# Fitting a minibinder to a Pyrobaculum exonuclease domain

The starting design is a 64-residue minibinder with three helices, set against an exonuclease domain-containing protein from Pyrobaculum.

Target sequence: MIAFDAEYTSLDPKNMRLVSFALVPIRDDVIKINQSIYVIVSQKSTGPSAKIHGIVGNMGIEEEEALSILYKHIVGNTLIVFTTIDIQFLKRVFGKKIKGLKYIDIAKWYLNYMSKKSWTELELQKGLSLETVVKNLGIDITNYIFHNSLLDAIHTALIYLKLKKLGIQMKEEKV

Starting binder: MIREEAKKTVKELKKELPDFKITRNQFIAFVLAATARKLDTSVNEEKFNEMLSYVKEEVRKYDN

Helix 2 of the binder lies across the target's Y38, I40, M59 and L150. The loop after it pairs with the target's backbone at I31 and N34. Helix 3 sets F48 against the target's L151, I154, H155 and L158, while the binder's E45, N49, L52 and K56 follow a target loop from I139 to I145.

Every structure and binding outcome here is computed, not measured. Each design mutates the baseline, meaning the best design so far, and is compared with it.

## Helix 2, helix 3 and the loop between them

The first design, N25F/F30W, is predicted to bind more weakly than the baseline. F25 keeps asparagine's contacts, touching target I145 and hydrogen bonding through its backbone to N148. W30 holds on to target Y38 and M59 but trades I40 and G57 for I52 and H53, and binder T41 loses its backbone bond to target N34. Tryptophan may be too bulky here, though either mutation could be responsible.

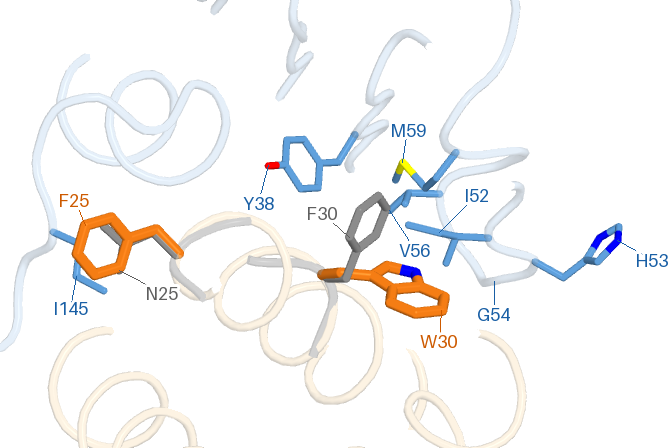
N25F/F30W near target Y38, I52, H53, M59 and I145, with old side chains gray, new ones orange and target residues blue. Dashes in these pictures mark polar contacts in a single prediction; the discussion ignores those that don't recur across predictions.

Next is S42E, with essentially no predicted change from the baseline. Serine rests against target K32, and glutamate adds a salt bridge to it and a contact with V30. Water may compete for these charges enough to cancel the benefit. Serine stays.

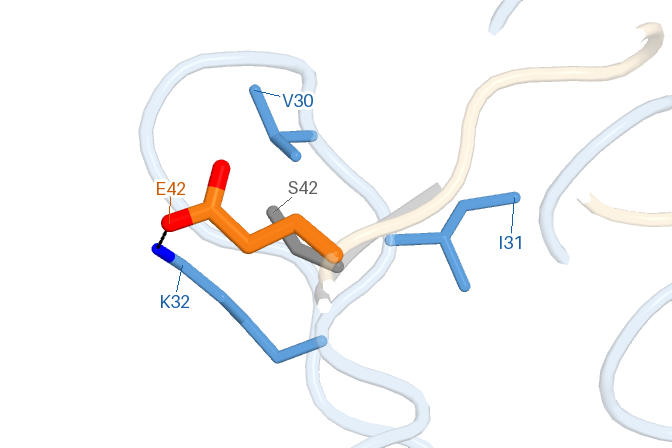
S42E beside target V30, I31 and K32.

According to the model, E45Y/K56N likely weakens binding a great deal. Y45 keeps glutamate's contact with target I139 and its hydrogen bond to the D140 backbone, and adds packing against D140 and L158. N56 still bonds to the target's N143 backbone but no longer lies against N143 and I145. The binder's loop also loosens at target I31 and N34. Both mutations remove a charge, and their effects can't be separated.

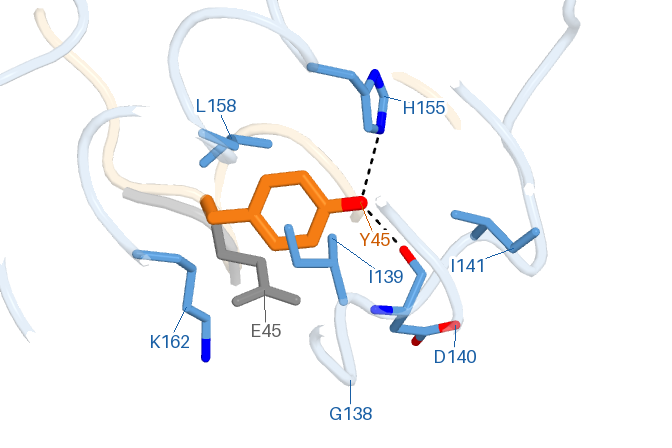
E45Y with target I139, D140, L158 and K162.

I28M makes for a worse binder in the prediction. Both side chains touch target I145, so the contacts don't explain the drop.

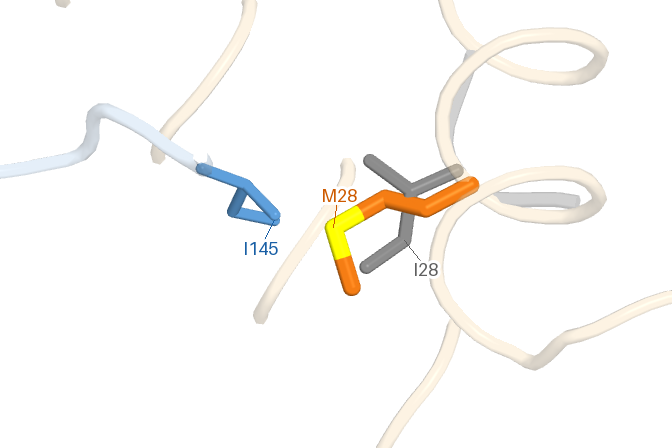
I28M next to target I145.

The N49A variant also looks weaker than the baseline in the model. Asparagine sits against target D140, whereas alanine only grazes D140 and N143. It is probably too short to fill the space.

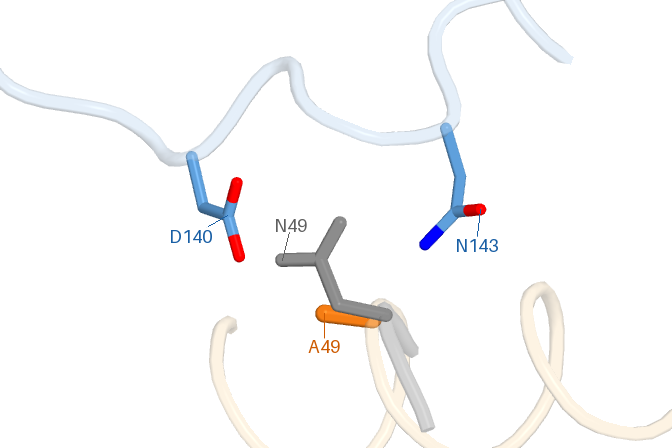
N49A near target D140 and N143.

With A33R/K56P, the binder is predicted to bind far more weakly. Alanine at 33 hardly reaches the target, and arginine gains a hydrogen bond to the target's S36 backbone. P56 keeps target I145 but loses both the bond and the packing with N143. The binder's loop gains a bond to target K32 while losing its backbone bond to N34 and packing on I31. Proline tends to disrupt helices, making it a plausible but unproven culprit.

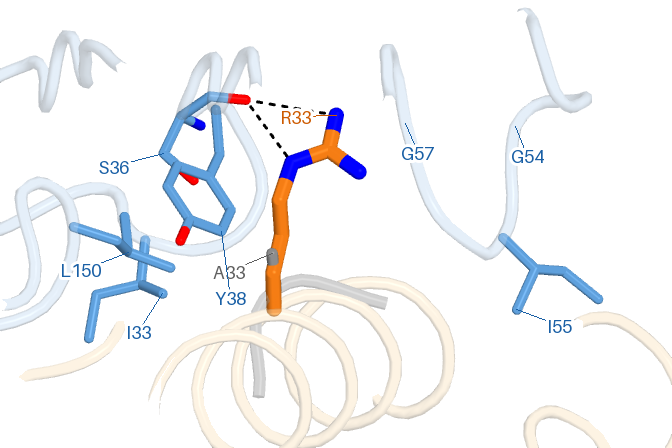
A33R among target I33, S36, Y38 and L150.

## The first loop and helix 2

For D19P, the prediction is about level with the baseline. Neither residue makes a lasting target contact from this loop. New contacts elsewhere, from binder L32 to target I33 and binder S42 to target V30, bring no evident gain, and aspartate stays.

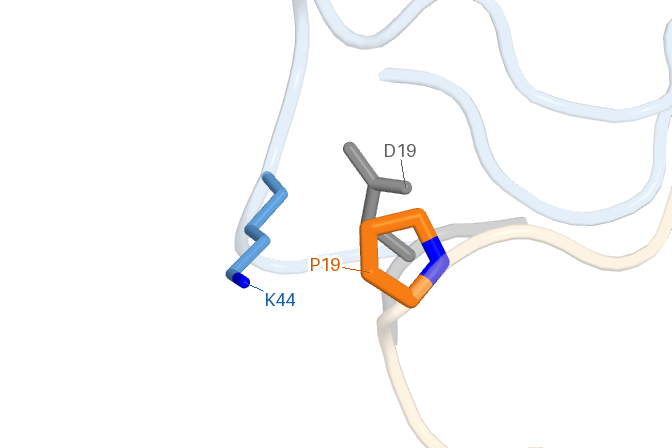
D19P with target K44.

The model suggests that F30M enhances binding. Methionine keeps phenylalanine's contacts with target Y38, I40 and M59, and touches V56 in place of G57. A flexible hydrophobic chain may follow this surface better than a rigid ring, which would also fit the earlier tryptophan design. F30M joins the baseline.

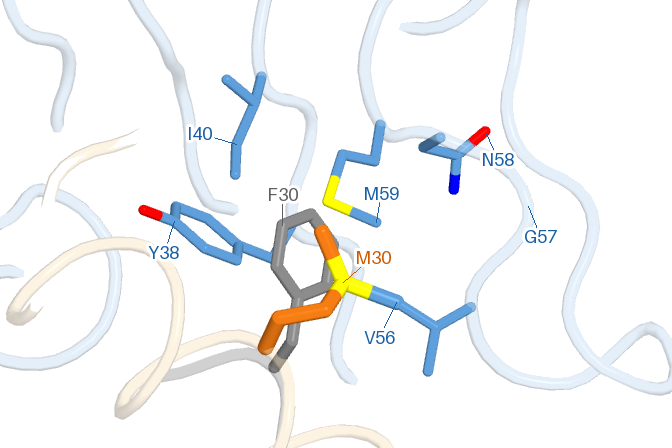
F30M among target Y38, I40, V56, G57 and M59.

D19L yields a poorer predicted binder. Like aspartate, leucine only brushes target P48, but neighbouring binder P18 loses its contact with target M59. The effect may be indirect, through the shape of the loop.

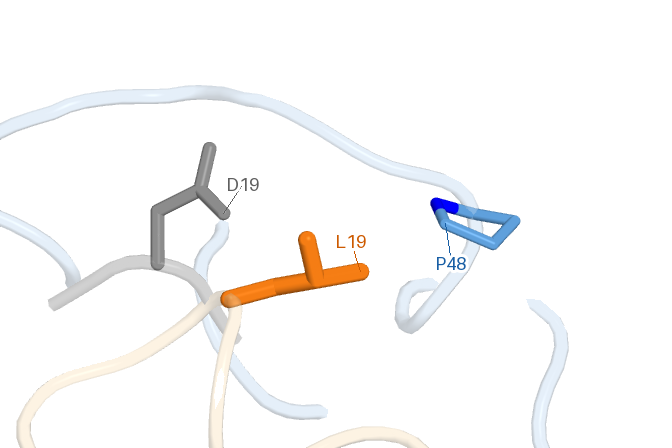
D19L near target P48.

## Helix 3 and the target surface beneath it

The K56R variant looks neither better nor worse than the baseline in the model. Arginine repeats lysine's hydrogen bond to the target's N143 backbone and its packing on N143 and I145. Either long, positive side chain seems to serve, and lysine is kept.

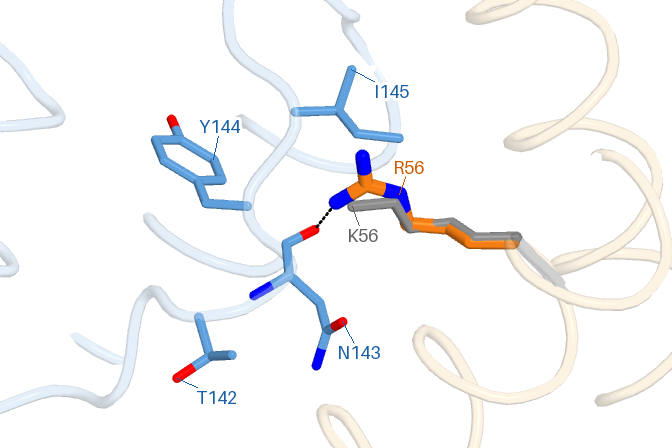
K56R alongside target N143, Y144 and I145.

L52S is expected to bind much more weakly than the baseline. Leucine spans target N143 and L151, while serine reaches only N143. Binder F48 also loses target L158, and the binder's loop lets go of K32 and N34. A small polar group probably leaves a gap in the hydrophobic contact that seats this helix.

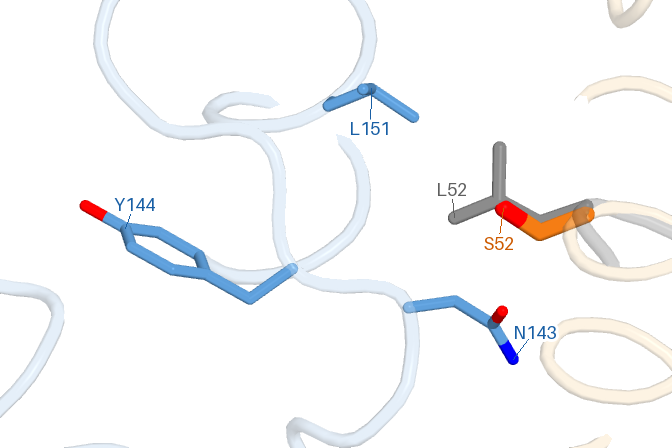
L52S with target N143, Y144 and L151.

N49Y comes out as a predicted step back. Tyrosine gives up asparagine's packing on target D140 to lie against I139 and H155, hydrogen bonding to H155 and the D140 backbone. Meanwhile binder E45 loses target I139, and the binder's loop loses contacts with I31 and N34. The ring may win its contacts by crowding its neighbours.

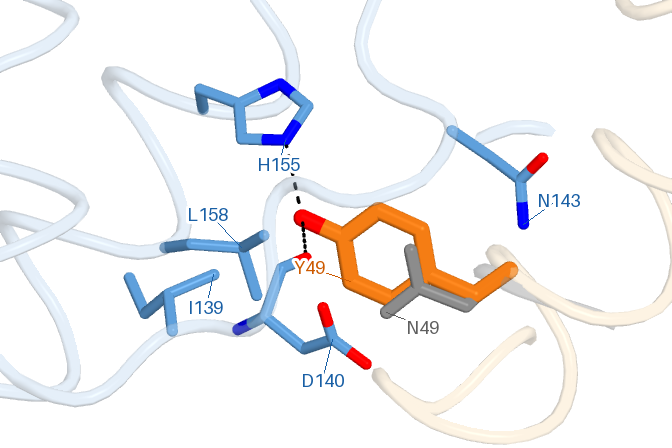
N49Y near target I139, D140 and H155.

## The second loop and its flanking helices

Going by the model, S42G likely strengthens binding. Glycine gives up serine's packing on target K32 and only skims V30, I31, K32 and N34. Binder T41's backbone bond to target N34 goes too, so that bond appears dispensable. The contacts don't explain the gain, though glycine may let the loop adopt a more comfortable shape. S42G is carried forward with F30M.

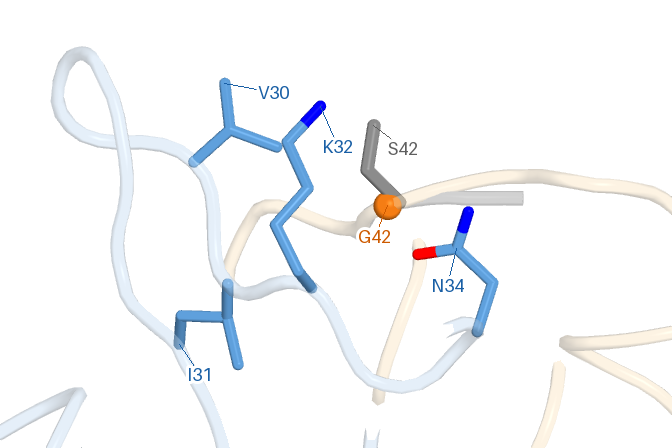
S42G beside target V30, I31, K32 and N34.

A29M gives a weaker binder in the calculation. Alanine nestles against target Y38 and L150, while methionine leaves Y38 and touches N148, L150 and L151. Binder N25, I28 and F48 lose their holds on target N148, I145 and H155, respectively. The longer chain seems to wedge a close fit apart.

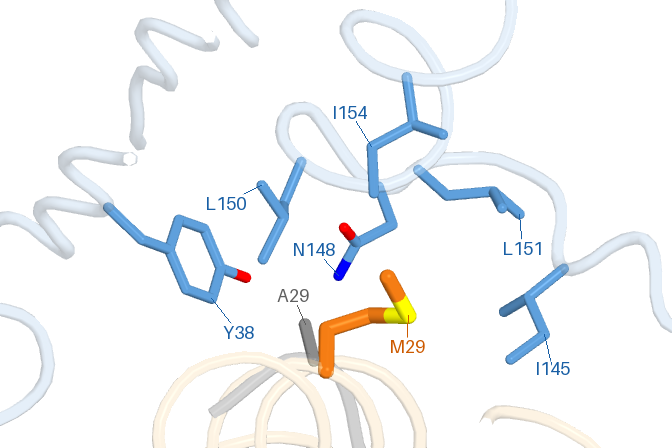
A29M among target Y38, N148, L150 and L151.

The T41I variant appears about equal to the baseline in predicted binding. Both residues make only glancing contact with target N34, so the extra hydrophobic surface has little to meet. Threonine remains.

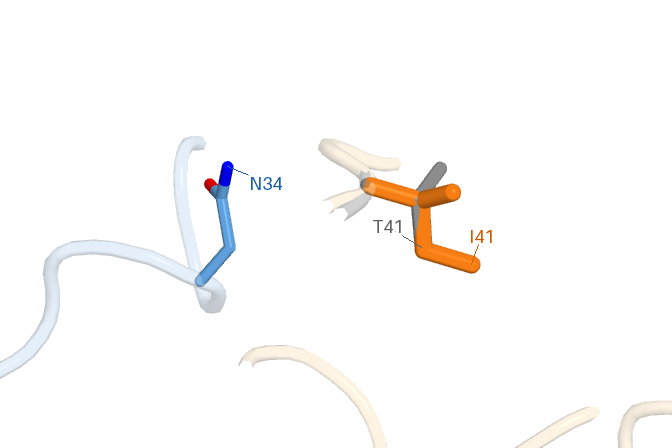
T41I next to target N34.

With E45Q, predicted binding falls far below the baseline. Glutamine still touches target I139 and L158 but loses the hydrogen bond to the D140 backbone. Farther away, binder L13, M30 and R37 lose target I52, G57 and V56, respectively. The two side chains are nearly the same size, which points to the negative charge. That would also fit the earlier Y45 design, which kept the bond but not the charge.

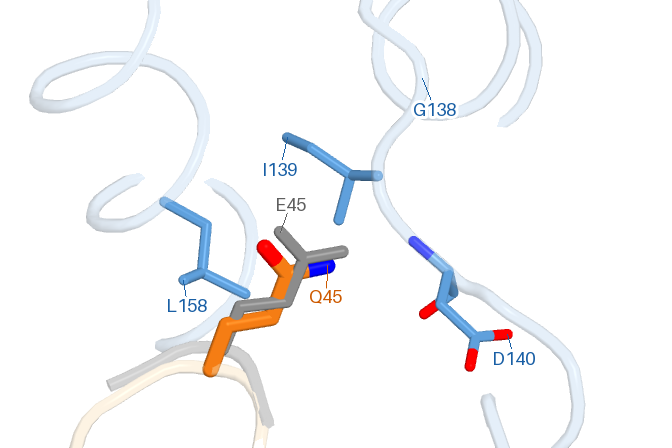
E45Q with target I139, D140 and L158.

A33Q/N49L is a predicted improvement on the baseline. Where alanine scarcely touched, Q33 hydrogen bonds to both the backbone and side chain of target S36. L49 keeps the contact with target D140 and adds I139. Binder N25 gains a bond to the target's F146 backbone, and binder L32 and R37 pick up target L151 and N34. In exchange, binder M30 loses target I40 and G57, and binder L13 loses target I52. Both mutations are kept, though neither can be credited alone.

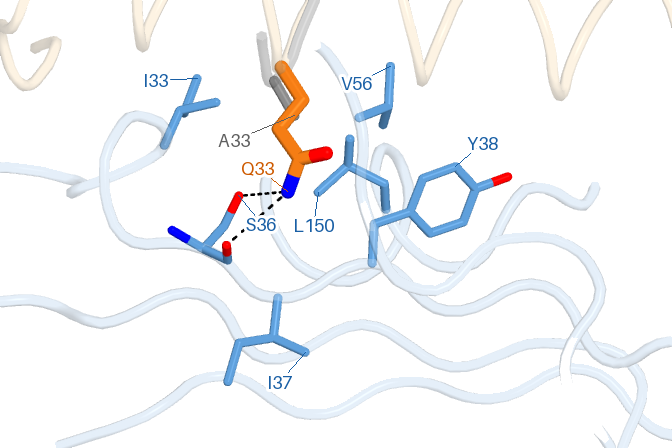
A33Q near target I33, S36, Y38 and L150.

## What this target wants

The best design overall is F30M/A33Q/S42G/N49L. It is predicted to bind far better than the start, with a confidently modelled interface.

Final binder: MIREEAKKTVKELKKELPDFKITRNQFIAMVLQATARKLDTGVNEEKFLEMLSYVKEEVRKYDN

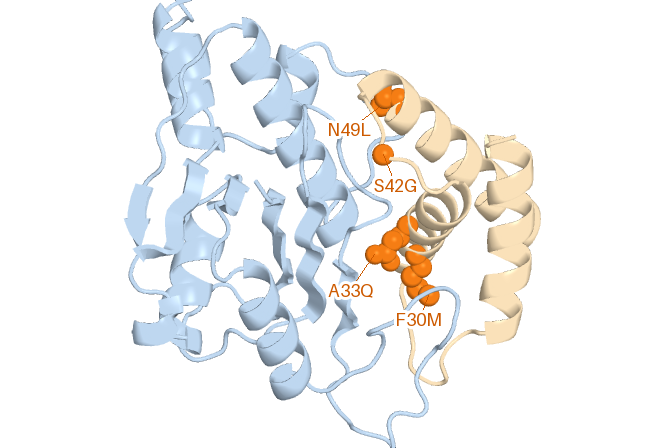
The whole final complex, with the target pale blue, the binder pale orange and side chains that differ from the start as orange spheres.

On binder helix 2, the predictions favor a small residue at 29, against target Y38 and L150, and flexible methionine at 30, against Y38, V56 and M59. Isoleucine is preferred to methionine at 28. Glutamine at 33, bonding to target S36, is favored together with leucine at 49.

In the binder's second loop, they favor glycine at 42, beside the backbone pairing of V43 with target I31. Binder positions 19 and 41 gain nothing from the replacements tried.

On helix 3, they favor glutamate at 45, which forms a salt bridge with target K162 in the final model, leucine at 52 against target L151, and lysine or arginine at 56 to reach target N143 and I145. Binder F48 sits on the target's L151, I154, H155 and L158, though it was never varied.

The predictions argue against removing the charge at binder position 45, putting a small polar residue at 52, enlarging 29, or using alanine or tyrosine at 49. An added hydrogen bond or salt bridge is not enough to make a better predicted binder, especially if neighbouring residues lose their fit.